The starting design is an antibody Fv against the UPF0250 protein Ssed_3490 from Gammaproteobacteria. All structures and binding outcomes here are computed predictions, not measurements.

Target: MLDTKFDELMEFPCAFPYKVVGDASSTLADRVVEVVQRHVPGDYAPTSKTSSKGTYNSITIRVTVQSKEQVETLYTELAAIEGVKRVL

Starting design: VH: QVQLVQSGAEVKKPGASVKVSCKASGYTFTKRTIHWVRQAPGQGLEWMGRIKPDSGDTKYAPRLQDRVTMTRDTSTSTVYMELSSLRSEDTAVYYCARLDEPTLGYWGQGTTVTVSS VL: DVVMTQSPLSLPVTLGQPASISCKSSQSLGYKGGPIFLNWFQQRPGQSPRRLIYWMPFRSSGVPDRFSGSGSGTDFTLKISRVEAEDVGVYYCMQAYEFPLTFGQGTRLEIK

Modelled complex:
Amino acid sequence: MLDTKFDELMEFPCAFPYKVVGDASSTLADRVVEVVQRHVPGDYAPTSKTSSKGTYNSITIRVTVQSKEQVETLYTELAAIEGVKRVL
Amino acid sequence: QVQLVQSGAEVKKPGASVKVSCKASGYTFTKRTIHWVRQAPGQGLEWMGRIKPDSGDTKYAPRLQDRVTMTRDTSTSTVYMELSSLRSEDTAVYYCARLDEPTLGYWGQGTTVTVSS
Amino acid sequence: DVVMTQSPLSLPVTLGQPASISCKSSQSLGYKGGPIFLNWFQQRPGQSPRRLIYWMPFRSSGVPDRFSGSGSGTDFTLKISRVEAEDVGVYYCMQAYEFPLTFGQGTRLEIK
């Protein structure tokens, strides 16, 4: 469970970069956007990279967040996506 | 379009004070924290402190906290850093820098402060 | 205070070759499952510092993709895949996890 000091370390609104690394999947980017849309509706153009062996995808999405709690919630829900290994 | 424009070079004697200004433009001044960082000649970077322009709230590096004061004037979108009881080791270039997203993304041009007898 | 230790302090590199700069922190710089509060700055001769990498591994806008950051725990690396003449300068890591913010000593990159 995240309990952060983001309200000391940054200011809101903040264009927060999330990087989601998970098992390679043609649907991972869409599932990431779906999670983000539930919390912060908007137009998103995530970028995707595949590891050199094709095993993993890395999805980067920038989300304008309004609070420490919103940042922490997104980390938690993005990490809960099936096949996700790490959220940065 | 974001700019941080600092005041000009200063020459001071030991024991004096210096006050450096940093005028912000191209954004809503009260929405972003301003940090001060200094660099002695040929040396690395040292964080001095930060000020939140909306409240005036400050946090200073412990090494400097008894000699540094940061203030702001919201009517002119300007922050100030004052360093007192100057010593020769305070000779440095002083930078203001704006917090941008997660960290310091915009820097002023620097202000050279020379402390010599 | 969090101590940031860079190596090497002086880095001569042949044009077109890769370069790698190490930065070690005296403690972890983030939460498990969250951002890593490690940043990289470049200072060209006579200029203000310029942010290259923020909250490792994110590249700032306008920074060429030959710059990349990696690492975990307390060990971090800035890599330049092919050094160009314009890359001459001093490189600093910085932690933004604890106050006071602290920088590494700097790594001076030169073309040999």

Numbering is sequential along each chain. Light-chain Y31, F37, Y97, E98 and F99 meet the target's N-terminal stretch, while light-chain W55, P57 and F58 lie against its strand around F16 to K19. Heavy-chain R32 and T33 hydrogen-bond to target E11.

Does light-chain Y31N/G34I tend to improve or spoil binding?

It spoils predicted binding badly. In CDR-L1, Y31 packs on target L2 and T4 and hydrogen-bonds to the K5 backbone, while G34 only grazes the surface. The variant cannot be placed reliably, so the cause is unclear.

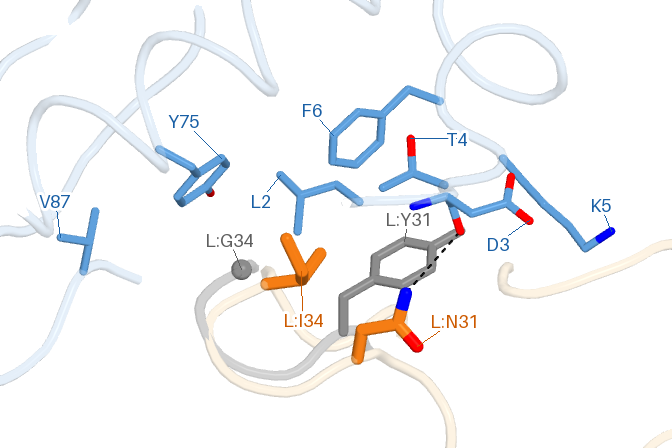
Light-chain Y31N/G34I is shown near target T4, K5 and Y75, with old side chains gray, new ones orange and target residues blue. Here and below, any dashes link polar atoms that lie close in one sampled model; the text goes by what most predictions agree on, which may be fewer bonds.

What does light-chain P57L/F58W do to affinity?

It raises predicted affinity, and this becomes the working design. In CDR-L2, leucine keeps proline's contact with target L88 but leaves K19. Tryptophan keeps target P17 and K19 and adds Y18 and T60. Its larger ring plausibly covers the strand better, though neither mutation is tested alone.

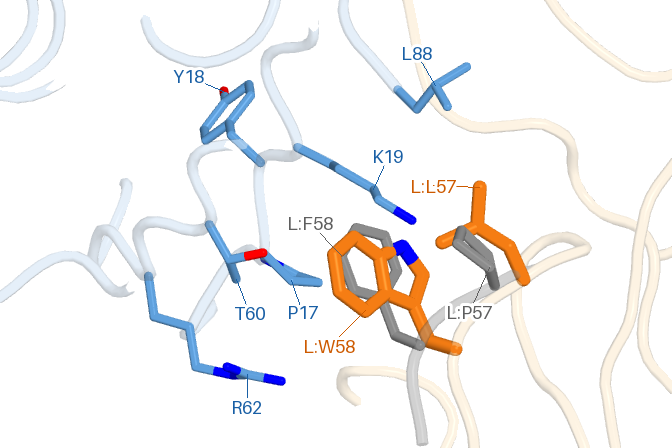
Light-chain P57L/F58W is shown with target P17, K19, T60 and L88.

Does light-chain Y31N/G34E give the target a stronger partner than the working design?

No, a weaker one is predicted. Glutamate gains packing on target F6, but asparagine retains none of tyrosine's hold on target T4, K5 and F6, perhaps for lack of reach.

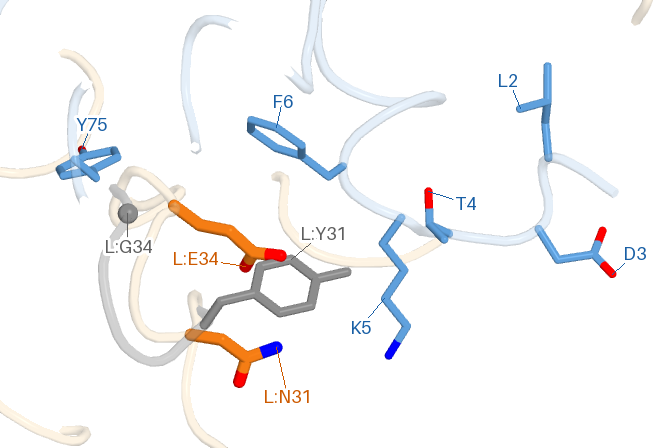
Light-chain Y31N/G34E is shown with target T4, K5 and F6.

Does light-chain G34V/W58Q/E98D favor or disfavor binding?

It strongly disfavors modelled binding. The round removes the ring covering target P17 to K19, shortens the acid paired with target K5 and replaces a flexible glycine. No dependable structure emerges to separate these effects.

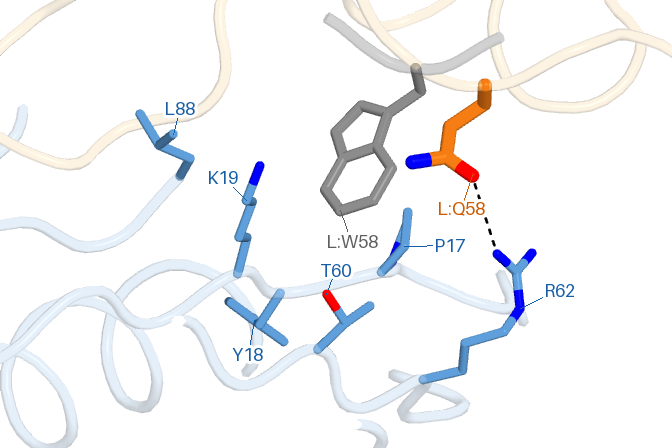
Light-chain W58Q is shown with target P17, Y18 and K19.

Briefly, what about light-chain G34N/F37I and binding?

Predicted binding is greatly impaired. Asparagine reaches target L2 and T4, but isoleucine keeps only F6 from the greasy target patch of F6, L9 and M10 that phenylalanine spans. Light-chain Y31 also lets go of target T4 and K5.

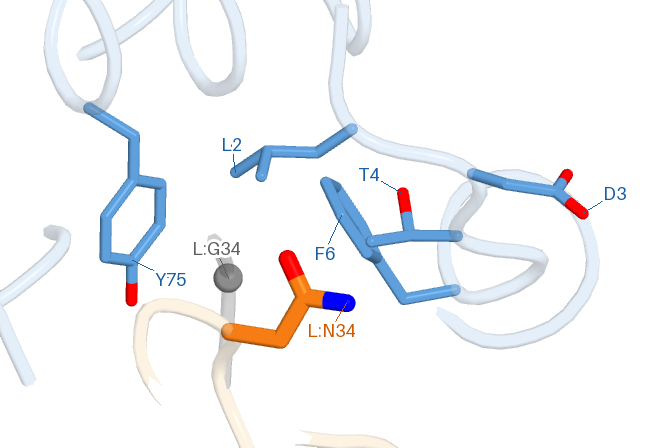
Light-chain G34N is shown with target L2 and T4.

Will light-chain Y54R/E98D bind better or worse?

Worse, by prediction. Framework Y54 only brushes target P17, whereas arginine puts a positive charge near target R62, probably repelling it. Aspartate preserves the salt bridge to target K5, but light-chain Y31 loses target K5 and F6.

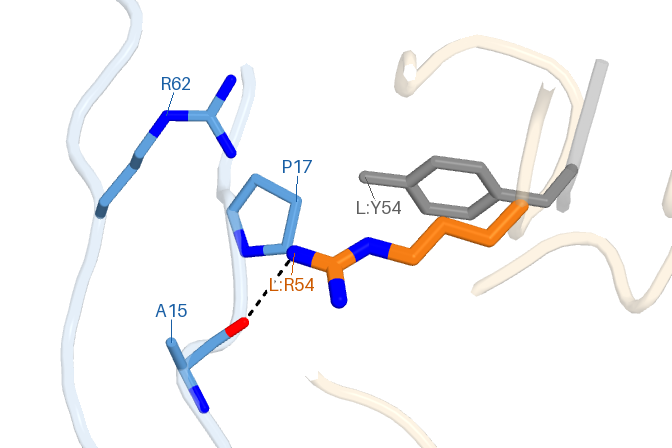
Light-chain Y54R is shown with target P17 and R62.

Would light-chain Y31H/F37Y/Y97E improve or spoil binding?

It is expected to spoil it severely. Histidine gives up the hold on target T4 to F6, and the new tyrosine misses target M10. In CDR-L3, Y97 packs on target K5 and L9 and bonds to K5 through its backbone; glutamate scarcely reaches that lysine despite their opposite charges.

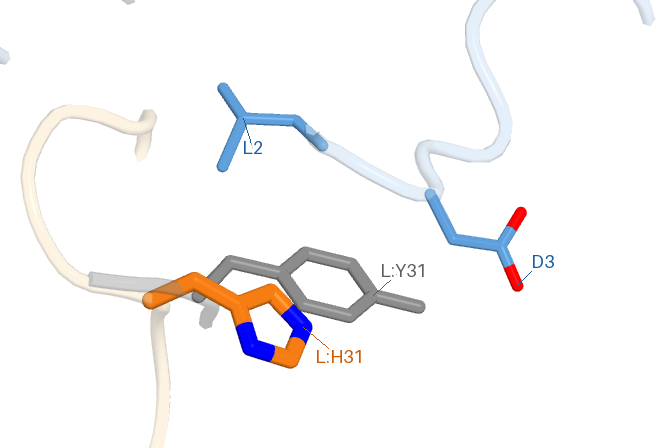
Light-chain Y31H is shown near target L2 and D3, with the old binder laid onto the new pose.

How does light-chain G34K/Y97D affect affinity?

It lowers computed affinity. Lysine adds packing on target F6, but aspartate only skims target K5 and L9, probably a poor substitute for a broad ring. Light-chain Y31 also loses target T4 and K5.

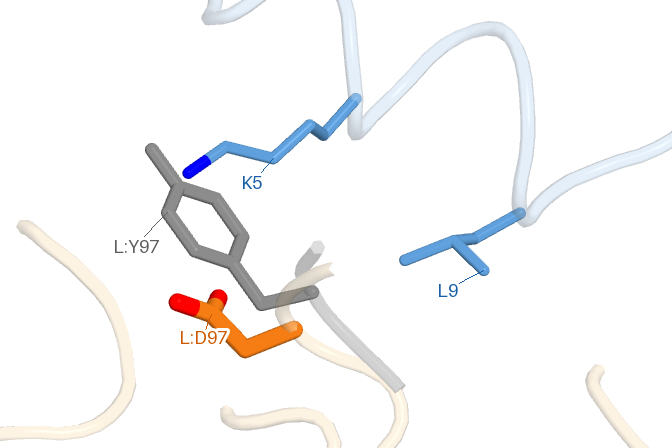
Light-chain Y97D is shown with target K5 and L9.

Is light-chain G34Y/Y97D a stronger partner than the working design?

No, it is modelled as weaker. The new tyrosine packs on target L2, F6 and E72 and hydrogen-bonds to E72, while aspartate forms a salt bridge with target K5. These gains apparently cannot offset the missing Y97 ring and light-chain Y31's release of target T4 and K5.

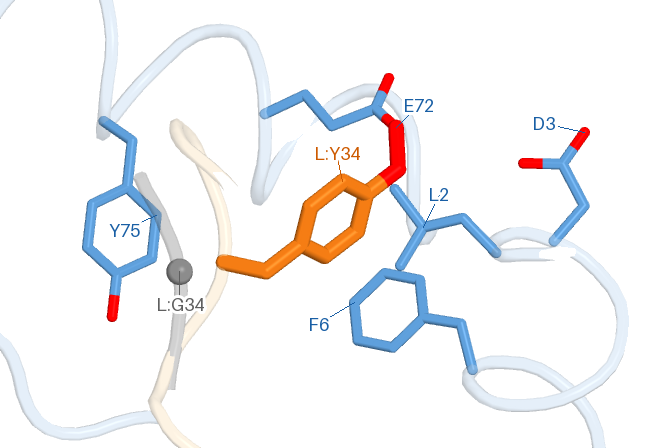
Light-chain G34Y is shown with target L2, F6 and E72.

Is binding favored or disfavored by light-chain F37I/Y97N?

The prediction disfavors it. Isoleucine keeps target L9 but loses F6 and M10, and asparagine hardly meets target K5. Smaller side chains seem unable to cover this loop as the two rings do.

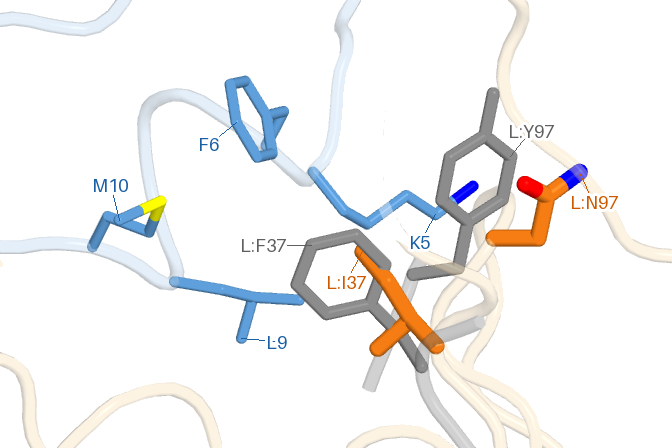
Light-chain F37I/Y97N is shown with target K5, F6, L9 and M10.

In short, how does binding fare with light-chain Y31I/F37Y/W58F?

It is predicted to fall sharply. The round alters two rings on the target's N-terminal stretch and shrinks the one on its strand. The resulting pose is too uncertain to assign blame.

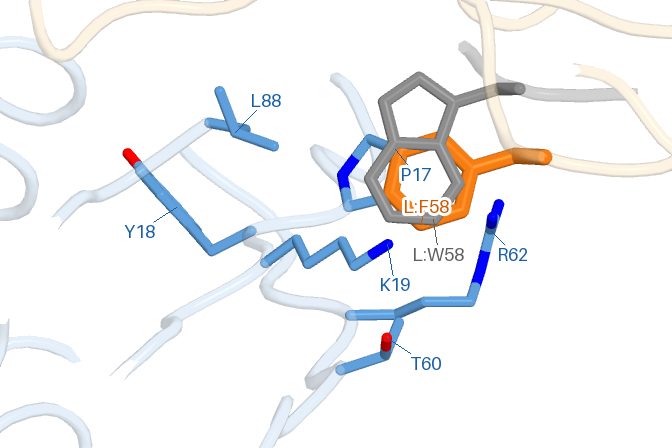
Light-chain W58F is shown with target P17, K19 and T60.

Will heavy-chain E101A with light-chain G34D/P35V bind better or worse?

Far worse, as modelled. Alanine in CDR-H3 gains a backbone bond to target L9, and aspartate pairs with target R86. However, proline rests on target F6, F16 and Y75, and valine keeps only Y75. Losing that aromatic seat, along with light-chain Y31's bond to target K5, may outweigh the gains.

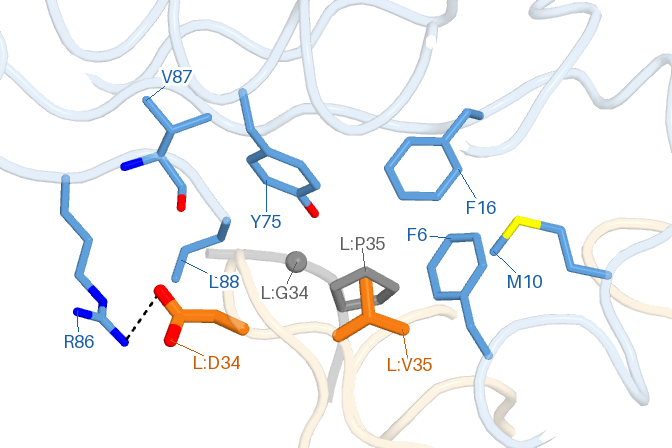
Light-chain G34D/P35V is shown with target F6, F16, Y75 and R86.

Does heavy-chain R32H with light-chain Y97F improve or spoil binding?

It seems to do neither in the prediction, so neither mutation is kept. Histidine hydrogen-bonds to target E11, which arginine now only brushes. Phenylalanine loses target K5 but keeps L9, suggesting that the ring matters more than the hydroxyl.

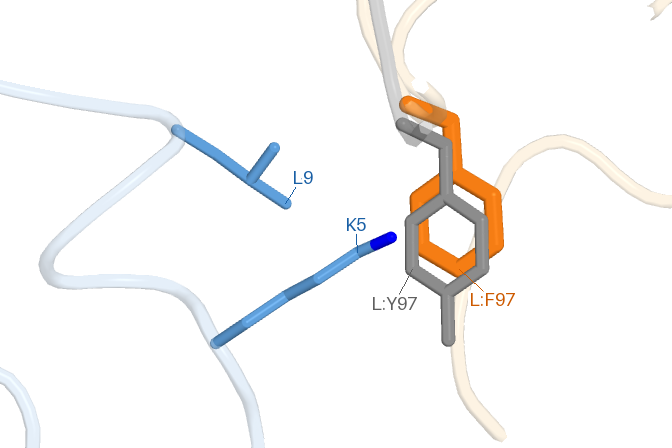
Light-chain Y97F is shown with target K5 and L9.

What does heavy-chain L104I with light-chain G33N do to affinity?

It raises predicted affinity, and both mutations are kept. Heavy-chain 104 has no lasting target contact before or after. Where glycine only grazes the target, asparagine packs on target V87 and hydrogen-bonds to its backbone. The backbones of light-chain K32 and G34 also bond to target R86 and V87 respectively, plausibly fastening CDR-L1 along that strand.

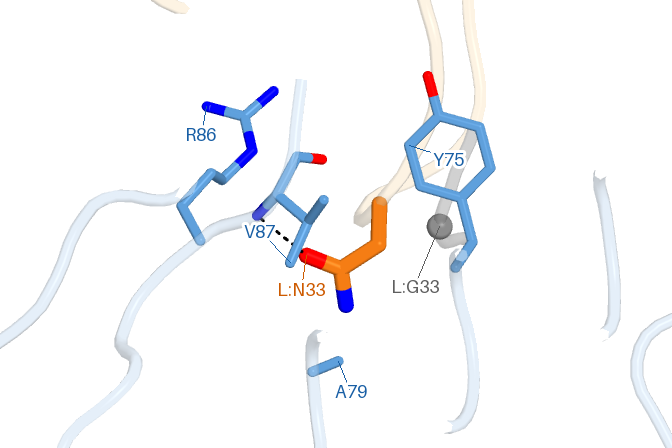
Light-chain G33N is shown with target R86 and V87.

Does heavy-chain K52F with light-chain K32E/G34S make a stronger partner?

Yes, a stronger one is predicted, and all three join the working design. Serine adds packing on target F6, the backbone bonds to target R86 and V87 persist, and light-chain I36 reaches target L88. Glutamate may suit the vicinity of target R86 better than lysine, though no salt bridge appears. Heavy-chain 52 stays peripheral, while heavy-chain R50 gains a bond to the target E8 backbone.

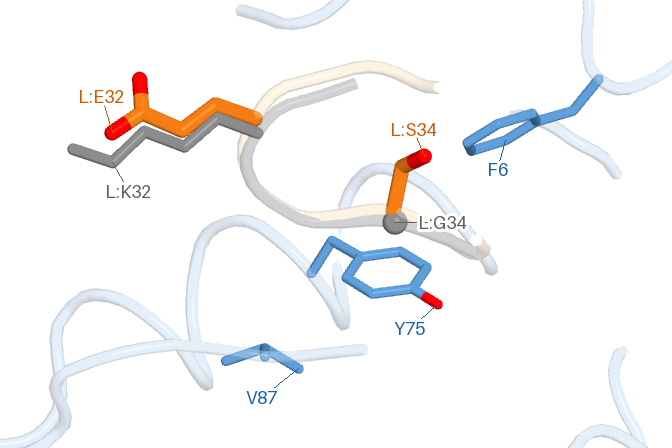
Light-chain K32E/G34S is shown with target F6, Y75 and V87.

Would light-chain P35L/Y97V favor or disfavor binding?

It heavily disfavors computed binding. The binder shifts: leucine trades target F6 and Y75 for M1, and valine trades target K5 and L9 for L2. Heavy-chain T33 loses its bonds to target E11.

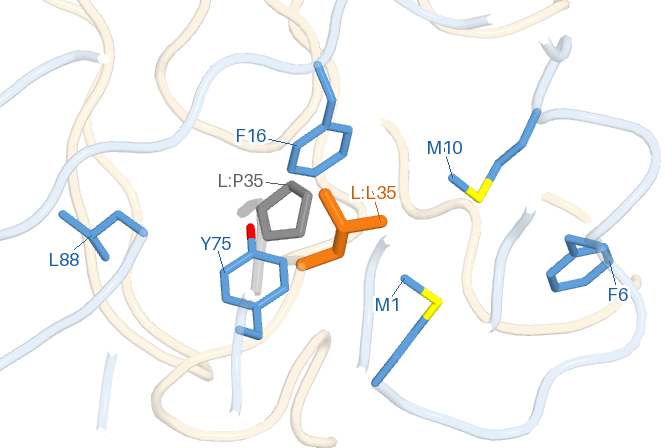
Light-chain P35L is shown with target M1, F6, F16 and Y75.

Briefly, what of light-chain L57V/Y97L and binding?

Expected binding drops steeply. Valine still meets target L88, but leucine at 97 loses target L9 and nearly leaves K5, suggesting that greasiness cannot replace a ring. Heavy-chain T33 and R50 also lose their bonds to the target.

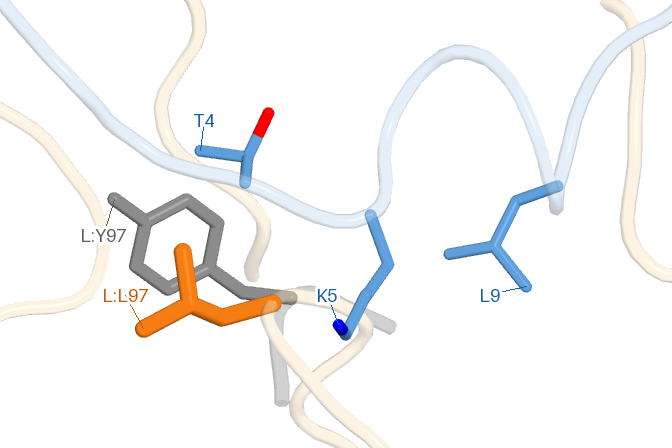
Light-chain Y97L is shown with target K5 and L9.

Will heavy-chain D100P with light-chain Y31K/N33I bind better or worse?

Much worse, by prediction. Proline removes an acid near target E11 and packs on L9, but lysine loses tyrosine's hold on target T4 to F6. Isoleucine, whose side chain cannot hydrogen-bond, leaves target V87 for A79. The binder shifts, and heavy-chain T33 releases target E11.

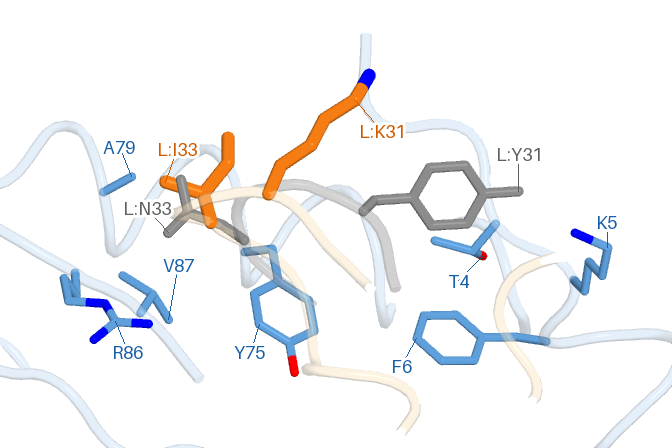
Light-chain Y31K/N33I is shown with target K5, F6, A79 and V87.

Which design comes out best?

It carries heavy-chain K52F/L104I and light-chain K32E/G33N/G34S/P57L/F58W. It is predicted to bind far better than the start, with a confidently modelled interface.

Final design: VH: QVQLVQSGAEVKKPGASVKVSCKASGYTFTKRTIHWVRQAPGQGLEWMGRIFPDSGDTKYAPRLQDRVTMTRDTSTSTVYMELSSLRSEDTAVYYCARLDEPTIGYWGQGTTVTVSS VL: DVVMTQSPLSLPVTLGQPASISCKSSQSLGYENSPIFLNWFQQRPGQSPRRLIYWMLWRSSGVPDRFSGSGSGTDFTLKISRVEAEDVGVYYCMQAYEFPLTFGQGTRLEIK

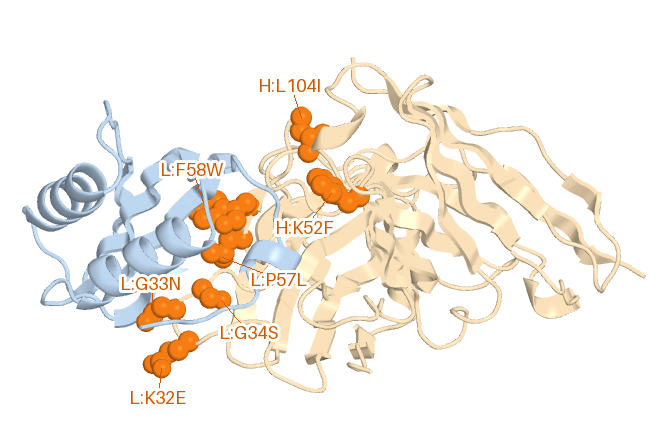
The final complex shows the target in pale blue, the binder in pale orange and the changed side chains as orange spheres.

What does this target want from a binder?

The predictions favor aromatic rings at light-chain 31, 37 and 97 against target T4 to M10, and proline at light-chain 35 against target F6, F16 and Y75. On the strands, they favor light-chain W55 and W58 around target P17, and light-chain L57 on target L88. Polar anchors complete the fit: light-chain N33 and a small S34 bond to target V87, light-chain E98 pairs with target K5, and heavy-chain T33 bonds to target E11.

They disfavor replacing the rings at light-chain 31, 37, 58 and 97 with nonaromatic residues, removing the proline, or placing a positive charge beside target R62. Light-chain 34 substitutions larger than serine appear only in losing rounds. Because every round combines mutations, these preferences for individual positions remain inferences.